# Shaping a nanobody against holo-[acyl-carrier-protein] synthase

The target was holo-[acyl-carrier-protein] synthase from an Aerophobetes bacterium, an enzyme that attaches the phosphopantetheine arm to acyl carrier protein. The site ran through its helical and loop residues from D25 to K42, with R90 also taking part.

Target sequence: MMVKGVGIDIVEIDRVRNALQKWGDIFENKILTGEEISSKEKSSKGRVTFLAGRFAAKEAIFKSLGISIPYWQKLSILAGERGEPVVKFRKEILKESKVKNVKRILVSISHSKKYAVAQALVLG

Starting nanobody: QVQLQESGGGLVQPGGSLRLSCAASGSISSIKSTGWYRQPPGKQREWVATILRSGKTYYADSVKGRFAISRDNAKNTVYLQMNDLKPEDTAVYYCNANTGESLSWGQGTQVTVSS

Numbering is sequential along each chain, and substitutions always refer to the nanobody. All structures and binding effects here are model predictions, and experiments might show something different.

At the outset, framework Y37 hydrogen-bonded to target S38 and S39, W47 rested on target G34 and E35, and D61 formed a salt bridge with target R90. Each step modified the current lead, and its substitutions were kept only if predicted binding improved.

## The CDRs along the target's D25–K42 stretch

Step 1 combined K32→L, T50→P and N98→L. K32 had formed a salt bridge with target D25, while T50 hydrogen-bonded to target G34 and S38, and N98 to the target backbone at I37 and K40. On this prediction, the trio would make binding far weaker. No reliable pose emerged, plausibly because none of the new side chains could supply those polar interactions.

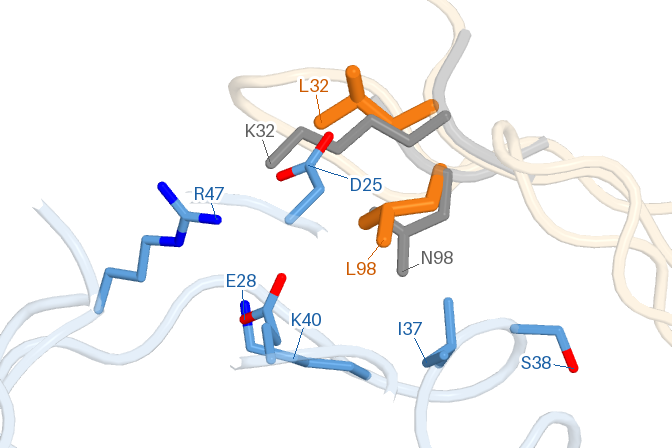
N98→L and K32→L overlaid on the earlier pose near target D25, I37 and K40, with old side chains gray, new ones orange and target residues blue. Throughout, dashed lines are the polar contacts of just the one model drawn; the text counts only contacts that most of the models share.

Step 2 paired L52→V with E101→Y. L52 had packed against target N29 and I37, and E101 had a salt bridge to target K42. The binding outlook was likely positive, and this became the current lead. V52 kept the I37 contact, and Y101 only grazed K42. Nanobody Y58 gained packing on target I37 and a hydrogen bond to the N29 backbone, though Y37 lost its bond to target S38. The smaller valine may have let CDR2 settle closer, but neither substitution was tested alone.

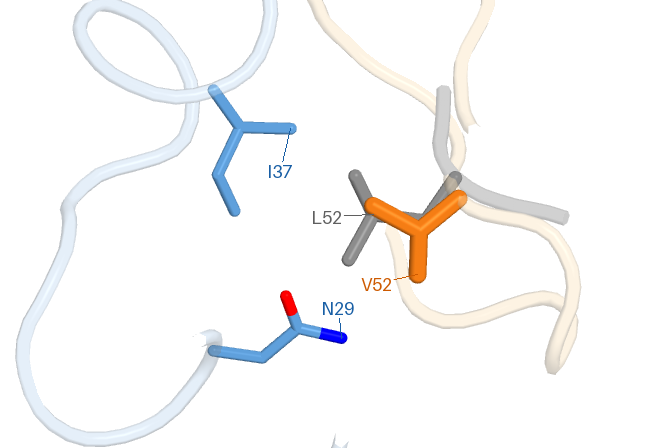
L52→V beside target N29 and I37.

Step 3 tried T34→M, K56→I and S102→G. T34 had brushed target S38, K56 had brushed target N29, and S102 had no lasting partner. For predicted binding, the set was detrimental. M34 still only skimmed S38, I56 and G102 made no stable contact, and nanobody L103 gained packing on target S39 and E41. These contacts did not explain the decline.

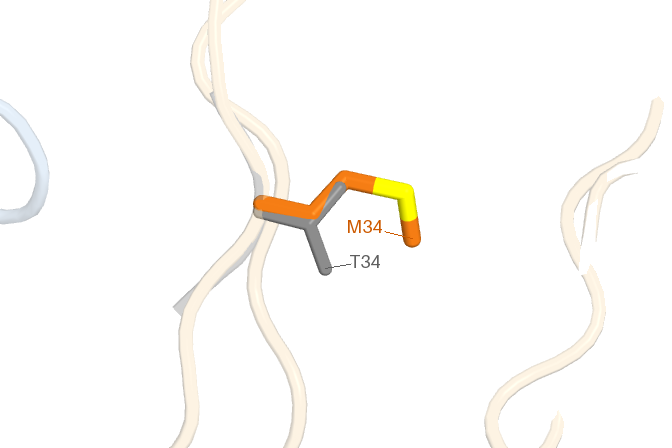
T34→M, with no target residue near enough to draw.

Step 4 made Y59→E, N98→Q and Y101→K. Y59 had no regular contact, N98 bonded to the target's I37 backbone, and Y101 grazed target K42. The changes left the nanobody about as good a predicted binder, so the lead stood. Q98 bonded to the target's K40 backbone instead, perhaps an even trade, while E59 and K101 stayed peripheral.

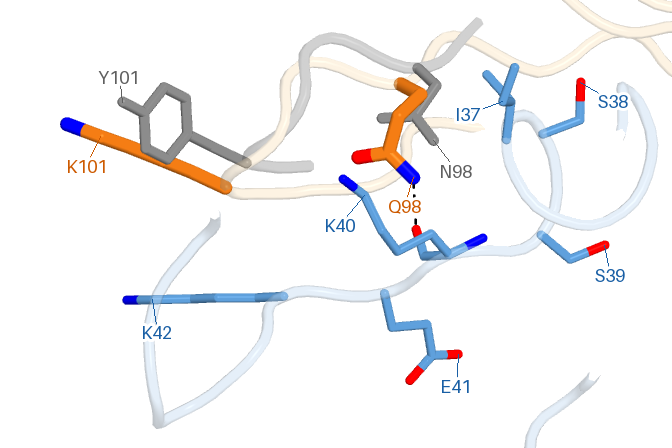
N98→Q and Y101→K along target I37 through K42.

## Nanobody position 58 and the CDR3 edge

Step 5 introduced Y58→K, S102→G and L103→I. Y58 had lain on target G34 and I37 while bonding to the N29 backbone, L103 packed on target K40, and S102 was free. With these changes, the modelled interaction was severely undermined. The complex could not be placed with confidence; a flexible, charged lysine may have been a poor replacement for the flat ring.

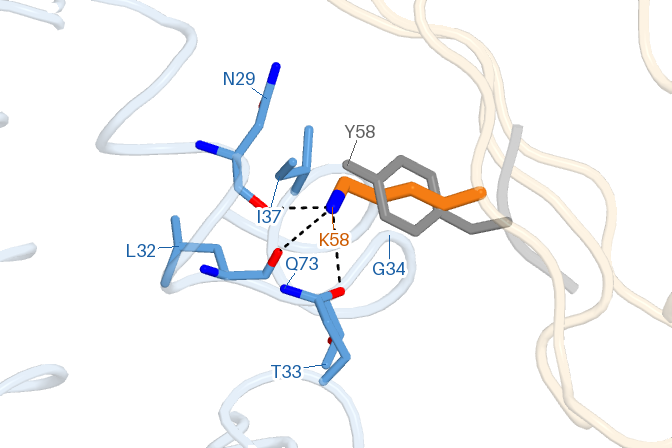
Y58→K near target N29, G34 and I37.

Step 6 tested T34→L, Y58→M and L103→N, at positions touching target S38 lightly, the N29/G34/I37 patch and K40, respectively. The prediction was for much weaker binding. M58 retained packing but lost the hydrogen bond, N103 merely skimmed the target, and L34 lost touch. Nanobody T50 and N96 also lost their bonds to target S38, which new bonds from Y37 and N98 apparently did not offset.

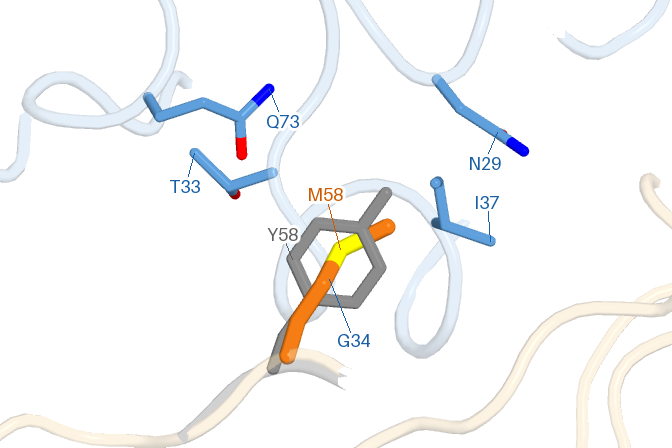
Y58→M facing target N29, G34 and I37.

Step 7 brought N98→W, Y101→Q and S102→W into CDR3. N98 had bonded to the target's I37 backbone, Y101 had grazed target K42, and S102 had no partner. The binding outlook was likely very negative. No dependable pose was found, possibly because the bulky tryptophans crowded a loop lying close to the target backbone.

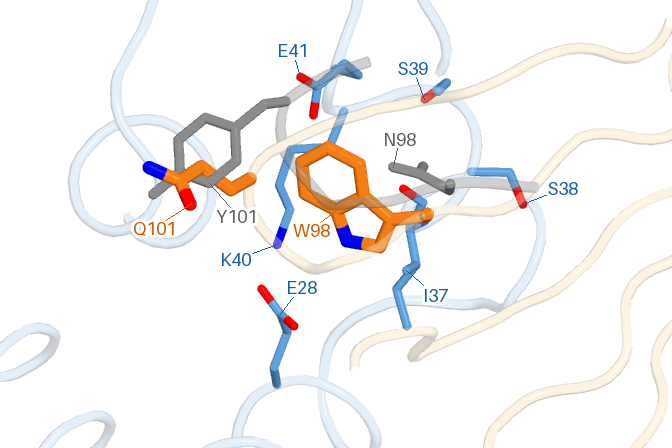
N98→W and Y101→Q near target E28 and I37 through E41.

Step 8 combined Y58→T, N98→I and L103→K, replacing the ring on target G34 and I37, the bond to the I37 backbone and the packing on K40. As far as predicted binding went, this was highly detrimental. The pose became uncertain. Threonine covers less surface, isoleucine's side chain cannot hydrogen-bond, and lysine might repel target K40; any could have contributed.

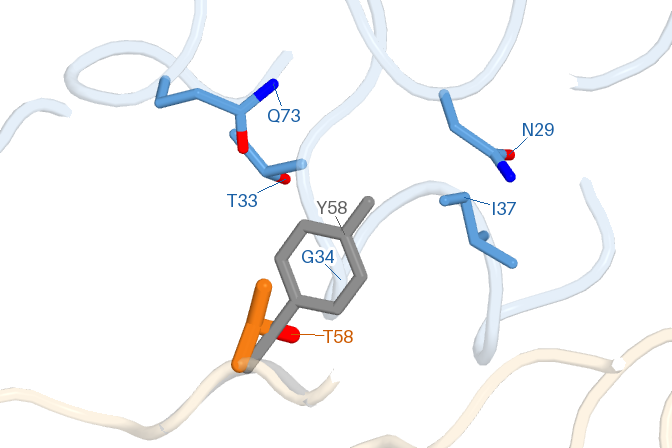
Y58→T superimposed on the earlier pose beside target N29, G34 and I37.

Step 9 paired V52→L with L103→Y, where V52 had packed on target I37 and L103 on target K40. The pair left the nanobody a far weaker predicted binder, without a trustworthy pose. Leucine at 52 had docked in the starting design, so the larger tyrosine, or the combination, was the likelier problem.

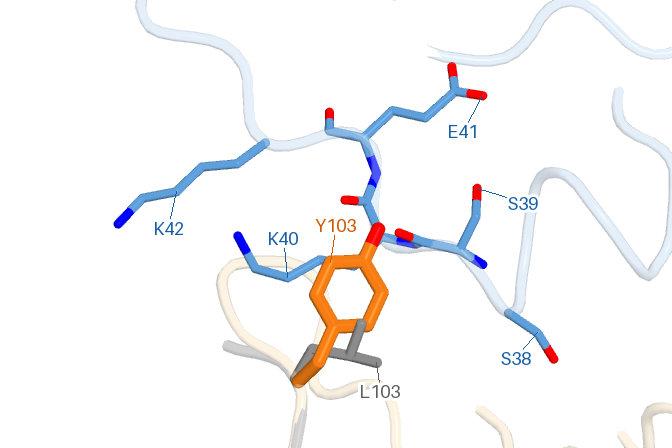
L103→Y overlaid on the earlier pose along target S38 through K42.

## CDR1 and its neighbours around target S38

Step 10 made K32→R, N98→S and S102→G. K32 had sat near the like charge of target R47, N98 bonded to the target's I37 backbone, and S102 remained free. The modelled interaction was reinforced, and all three entered the current lead. R32 formed a salt bridge with target E28 and packed on R47, despite the positive charges of R47 and K40. S98 touched only lightly, but nanobody Y37 gained a bond to the target's S38 backbone, and L103 spread across target S39, K40 and E41. Arginine's reach and a less bulky CDR3 may both have helped.

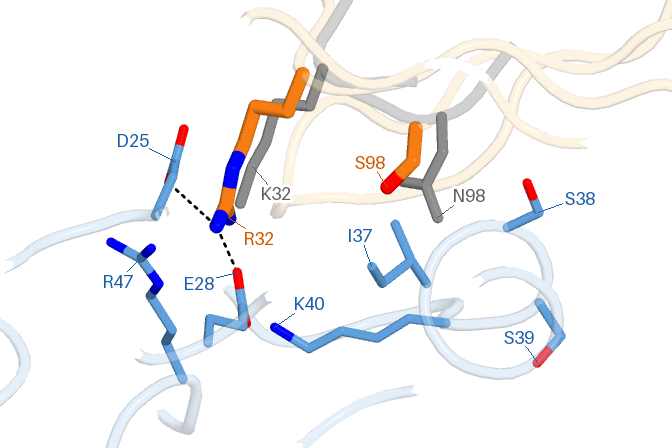
K32→R and N98→S near target E28, I37, K40 and R47.

Step 11 tried T34→S, K56→I and T57→I. T34 had brushed target S38, K56 had brushed target N29, and T57 had no consistent contact. On this prediction, binding would be far weaker. Local contacts hardly changed, but R32 lost its bridge to target E28 and Y37 its bond to the target's S38 backbone, suggesting an indirect shift.

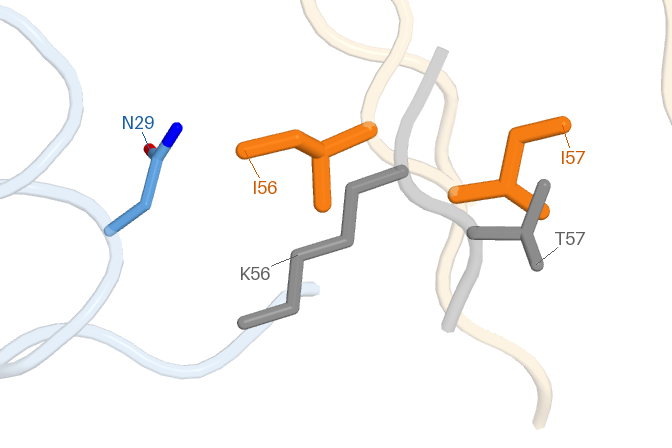
K56→I and T57→I with target N29.

Step 12 introduced T50→Q, V52→Q and N96→Y. T50 had bonded to target G34 and S38, V52 packed on target I37, and N96 bonded to the target's S38 backbone. The binding outlook was likely strongly negative. No convincing pose remained, perhaps because every replacement was larger in a closely fitted region.

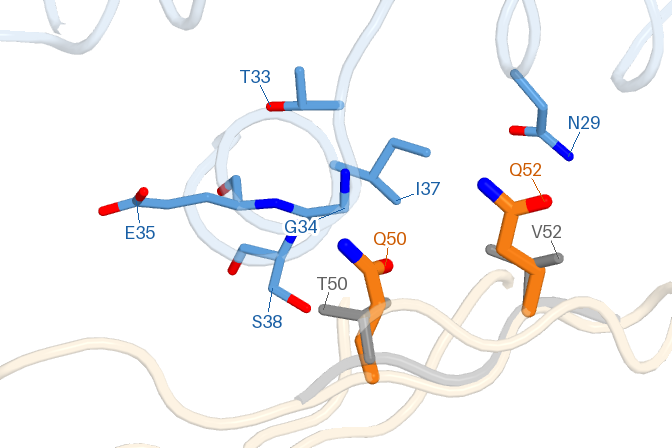
T50→Q and V52→Q laid onto the earlier pose near target G34, I37 and S38.

Step 13 tested V52→I, N96→D and G102→H. V52 had contacted target I37, N96 the target's S38 backbone, and G102 nothing steadily. For predicted binding, the set was very detrimental. The docking was unresolved. Aspartate lacks asparagine's hydrogen-bond-donating amide, one possible cause among the three changes.

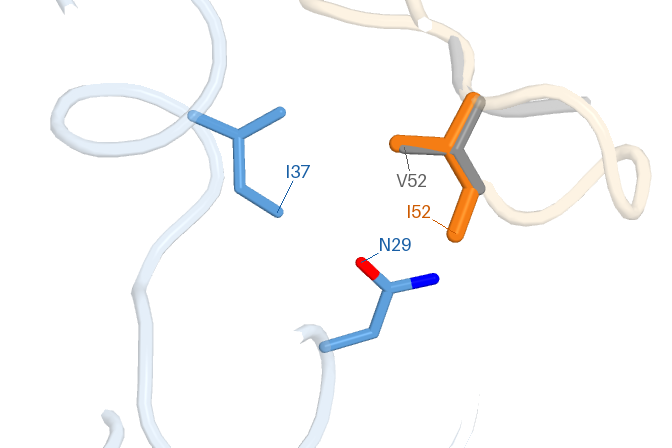
V52→I superimposed on the earlier pose beside target N29 and I37.

## CDR2 and the target surface around N29

Step 14 combined T34→E, Y58→F and L103→Y. T34 had skimmed target S38, Y58 bonded to the target's N29 backbone while covering T33, G34 and I37, and L103 lay along target S39 to E41. The changes left a much weaker predicted binder. F58, lacking the hydroxyl, lost the bond and the T33 contact. Y103 lost target E41, and E34 stayed marginal. Reduced contact on both flanks was a plausible cause.

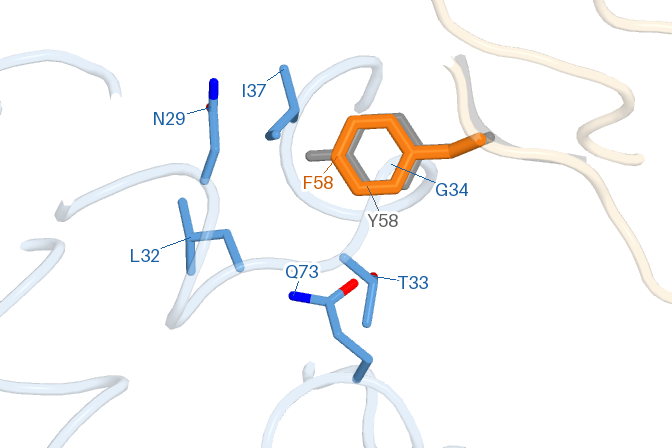
Y58→F near target N29, T33, G34 and I37.

Step 15 paired T34→S, at the light contact with target S38, with Y58→H, on the target's N29/T33/G34/I37 patch. The modelled interaction was badly undermined. S34 still skimmed S38, but H58 held only G34. In this setting, the shorter ring apparently could not replace tyrosine's contacts.

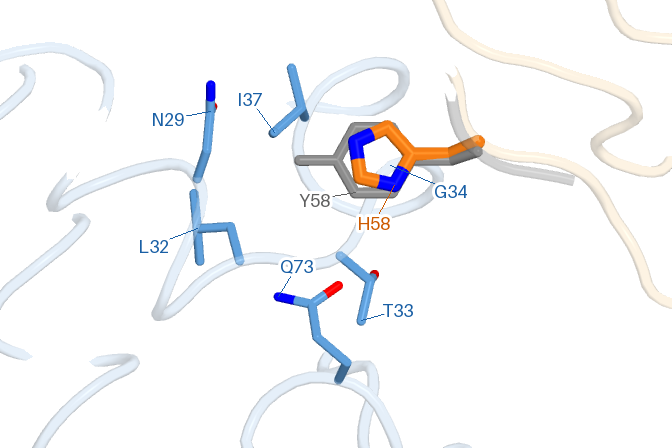
Y58→H with target N29, T33, G34 and I37.

Step 16 made G35→S, V52→F and L103→I. G35 had lightly touched target S38, V52 packed on target I37, and L103 on target S39 to E41. The prediction pointed to far weaker binding. No credible pose appeared; added bulk at 35 or 52, or altered branching at 103, might have spoiled the fit.

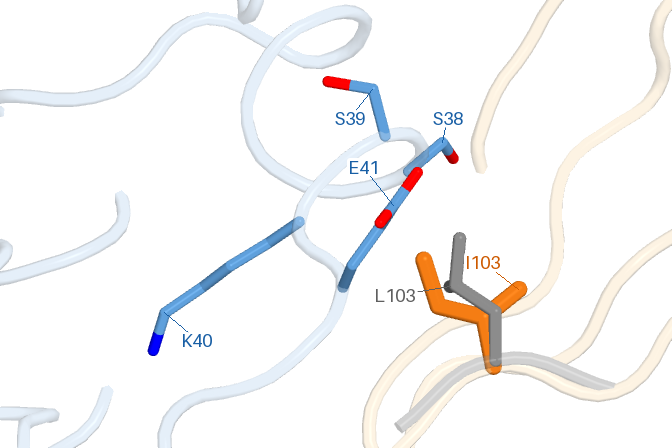
L103→I overlaid on the earlier pose along target S38 through E41.

Step 17 tried G35→D, K56→E and G102→P. G35 and K56 had grazed target S38 and N29, respectively, and G102 had no partner. The binding outlook was likely very negative. The pose was again unreliable. New negative charges on the binding face, or proline's constraint on CDR3, could have been responsible.

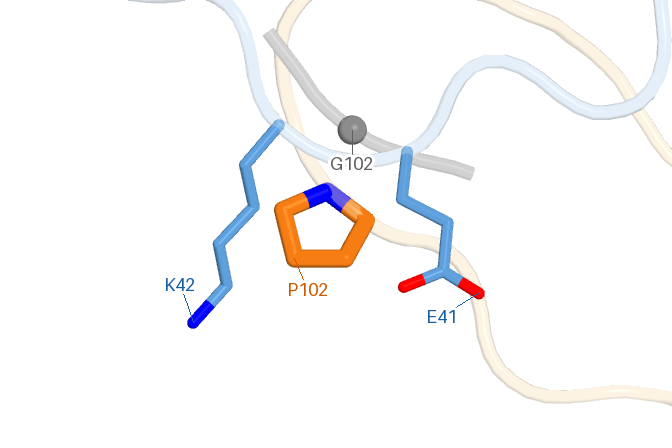
G102→P near target E41 and K42.

Step 18 paired S33→N with Y58→H. S33 had brushed target I37 and S38, while Y58 covered the target's N29/T33/G34/I37 patch. As far as modelled binding went, this was strongly detrimental. N33 gained packing on I37, but H58 again held only G34, and R32 stopped packing on target R47. The gain seemingly fell short of the losses.

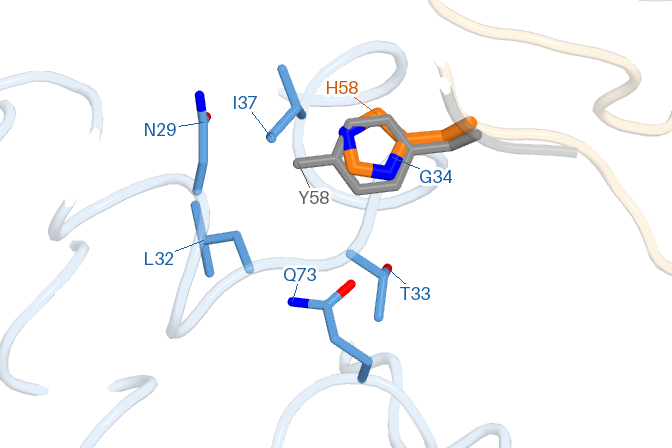
Y58→H beside target N29, G34 and I37.

Step 19 combined K56→I, Y58→H and G100→Q. K56 had grazed target N29, Y58 bonded to its backbone and covered T33, G34 and I37, and G100 had no steady contact. The trio left the nanobody a stronger predicted binder and became the current lead. I56 packed on target D25 and N29, H58 bonded to N29 and packed on it and G34, and Q100 brushed target K42. Nanobody S54 gained a bond to target D25, and S98 one to the target's K40 backbone, while R32 lost its E28 bridge. I56 and H58 had each appeared in poorer variants, so they may have worked together to seat CDR2, although a role for Q100 could not be excluded.

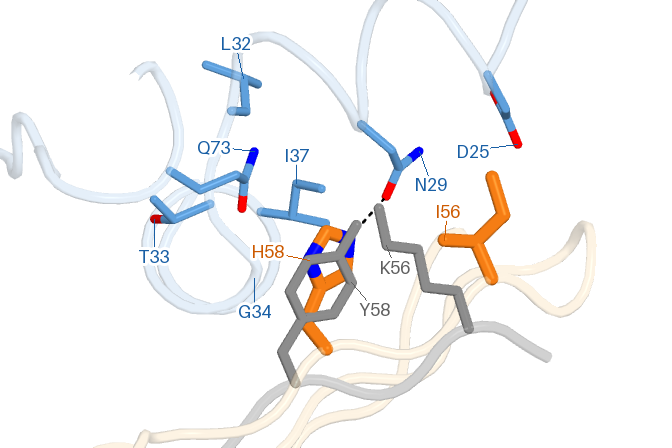
Y58→H and K56→I near target D25, N29 and G34.

## What the target wants

The step 19 design was the best overall, with a confidently modelled interface and far better predicted binding than the start. It carried K32→R, L52→V, K56→I, Y58→H, N98→S, G100→Q, E101→Y and S102→G.

Final nanobody: QVQLQESGGGLVQPGGSLRLSCAASGSISSIRSTGWYRQPPGKQREWVATIVRSGITHYADSVKGRFAISRDNAKNTVYLQMNDLKPEDTAVYYCNASTQYGLSWGQGTQVTVSS

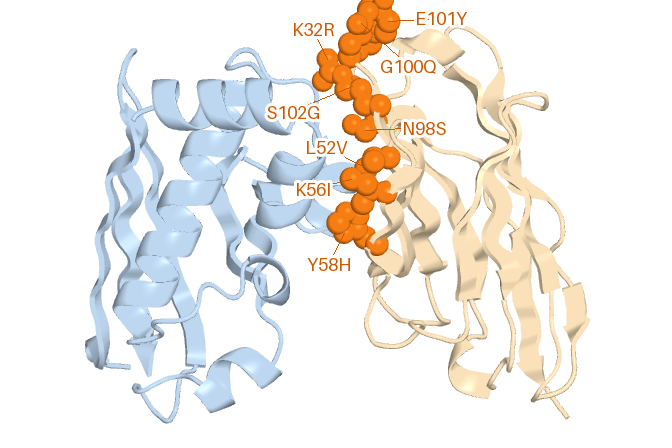
The final complex, with the target pale blue, the nanobody pale orange and side chains differing from the start as orange spheres.

The predictions favored a close fit over target G34 to S38. Nanobody Y37 and W47 supplied aromatic packing, compact polar T50 and N96 supplied hydrogen bonds, and small, nonpolar V52 met target I37. At position 58 they favored a ring able to hydrogen-bond to target N29: tyrosine, or histidine in the company of I56 and Q100, with S54 reaching target D25. On the flanks, the favored design had small, polar S98 at the target's K40 backbone, L103 along target S39 to E41, and acidic D61 against target R90. The salt bridges from positions 32 and 101 appeared dispensable.

The predictions disfavored combinations that enlarged 35, 50 or 52, replaced N96 or L103, put hydrophobic residues at 98, or removed the ring at 58. Because substitutions always came in groups, these are cautions about combinations, and a side chain's predicted value could depend on its neighbours.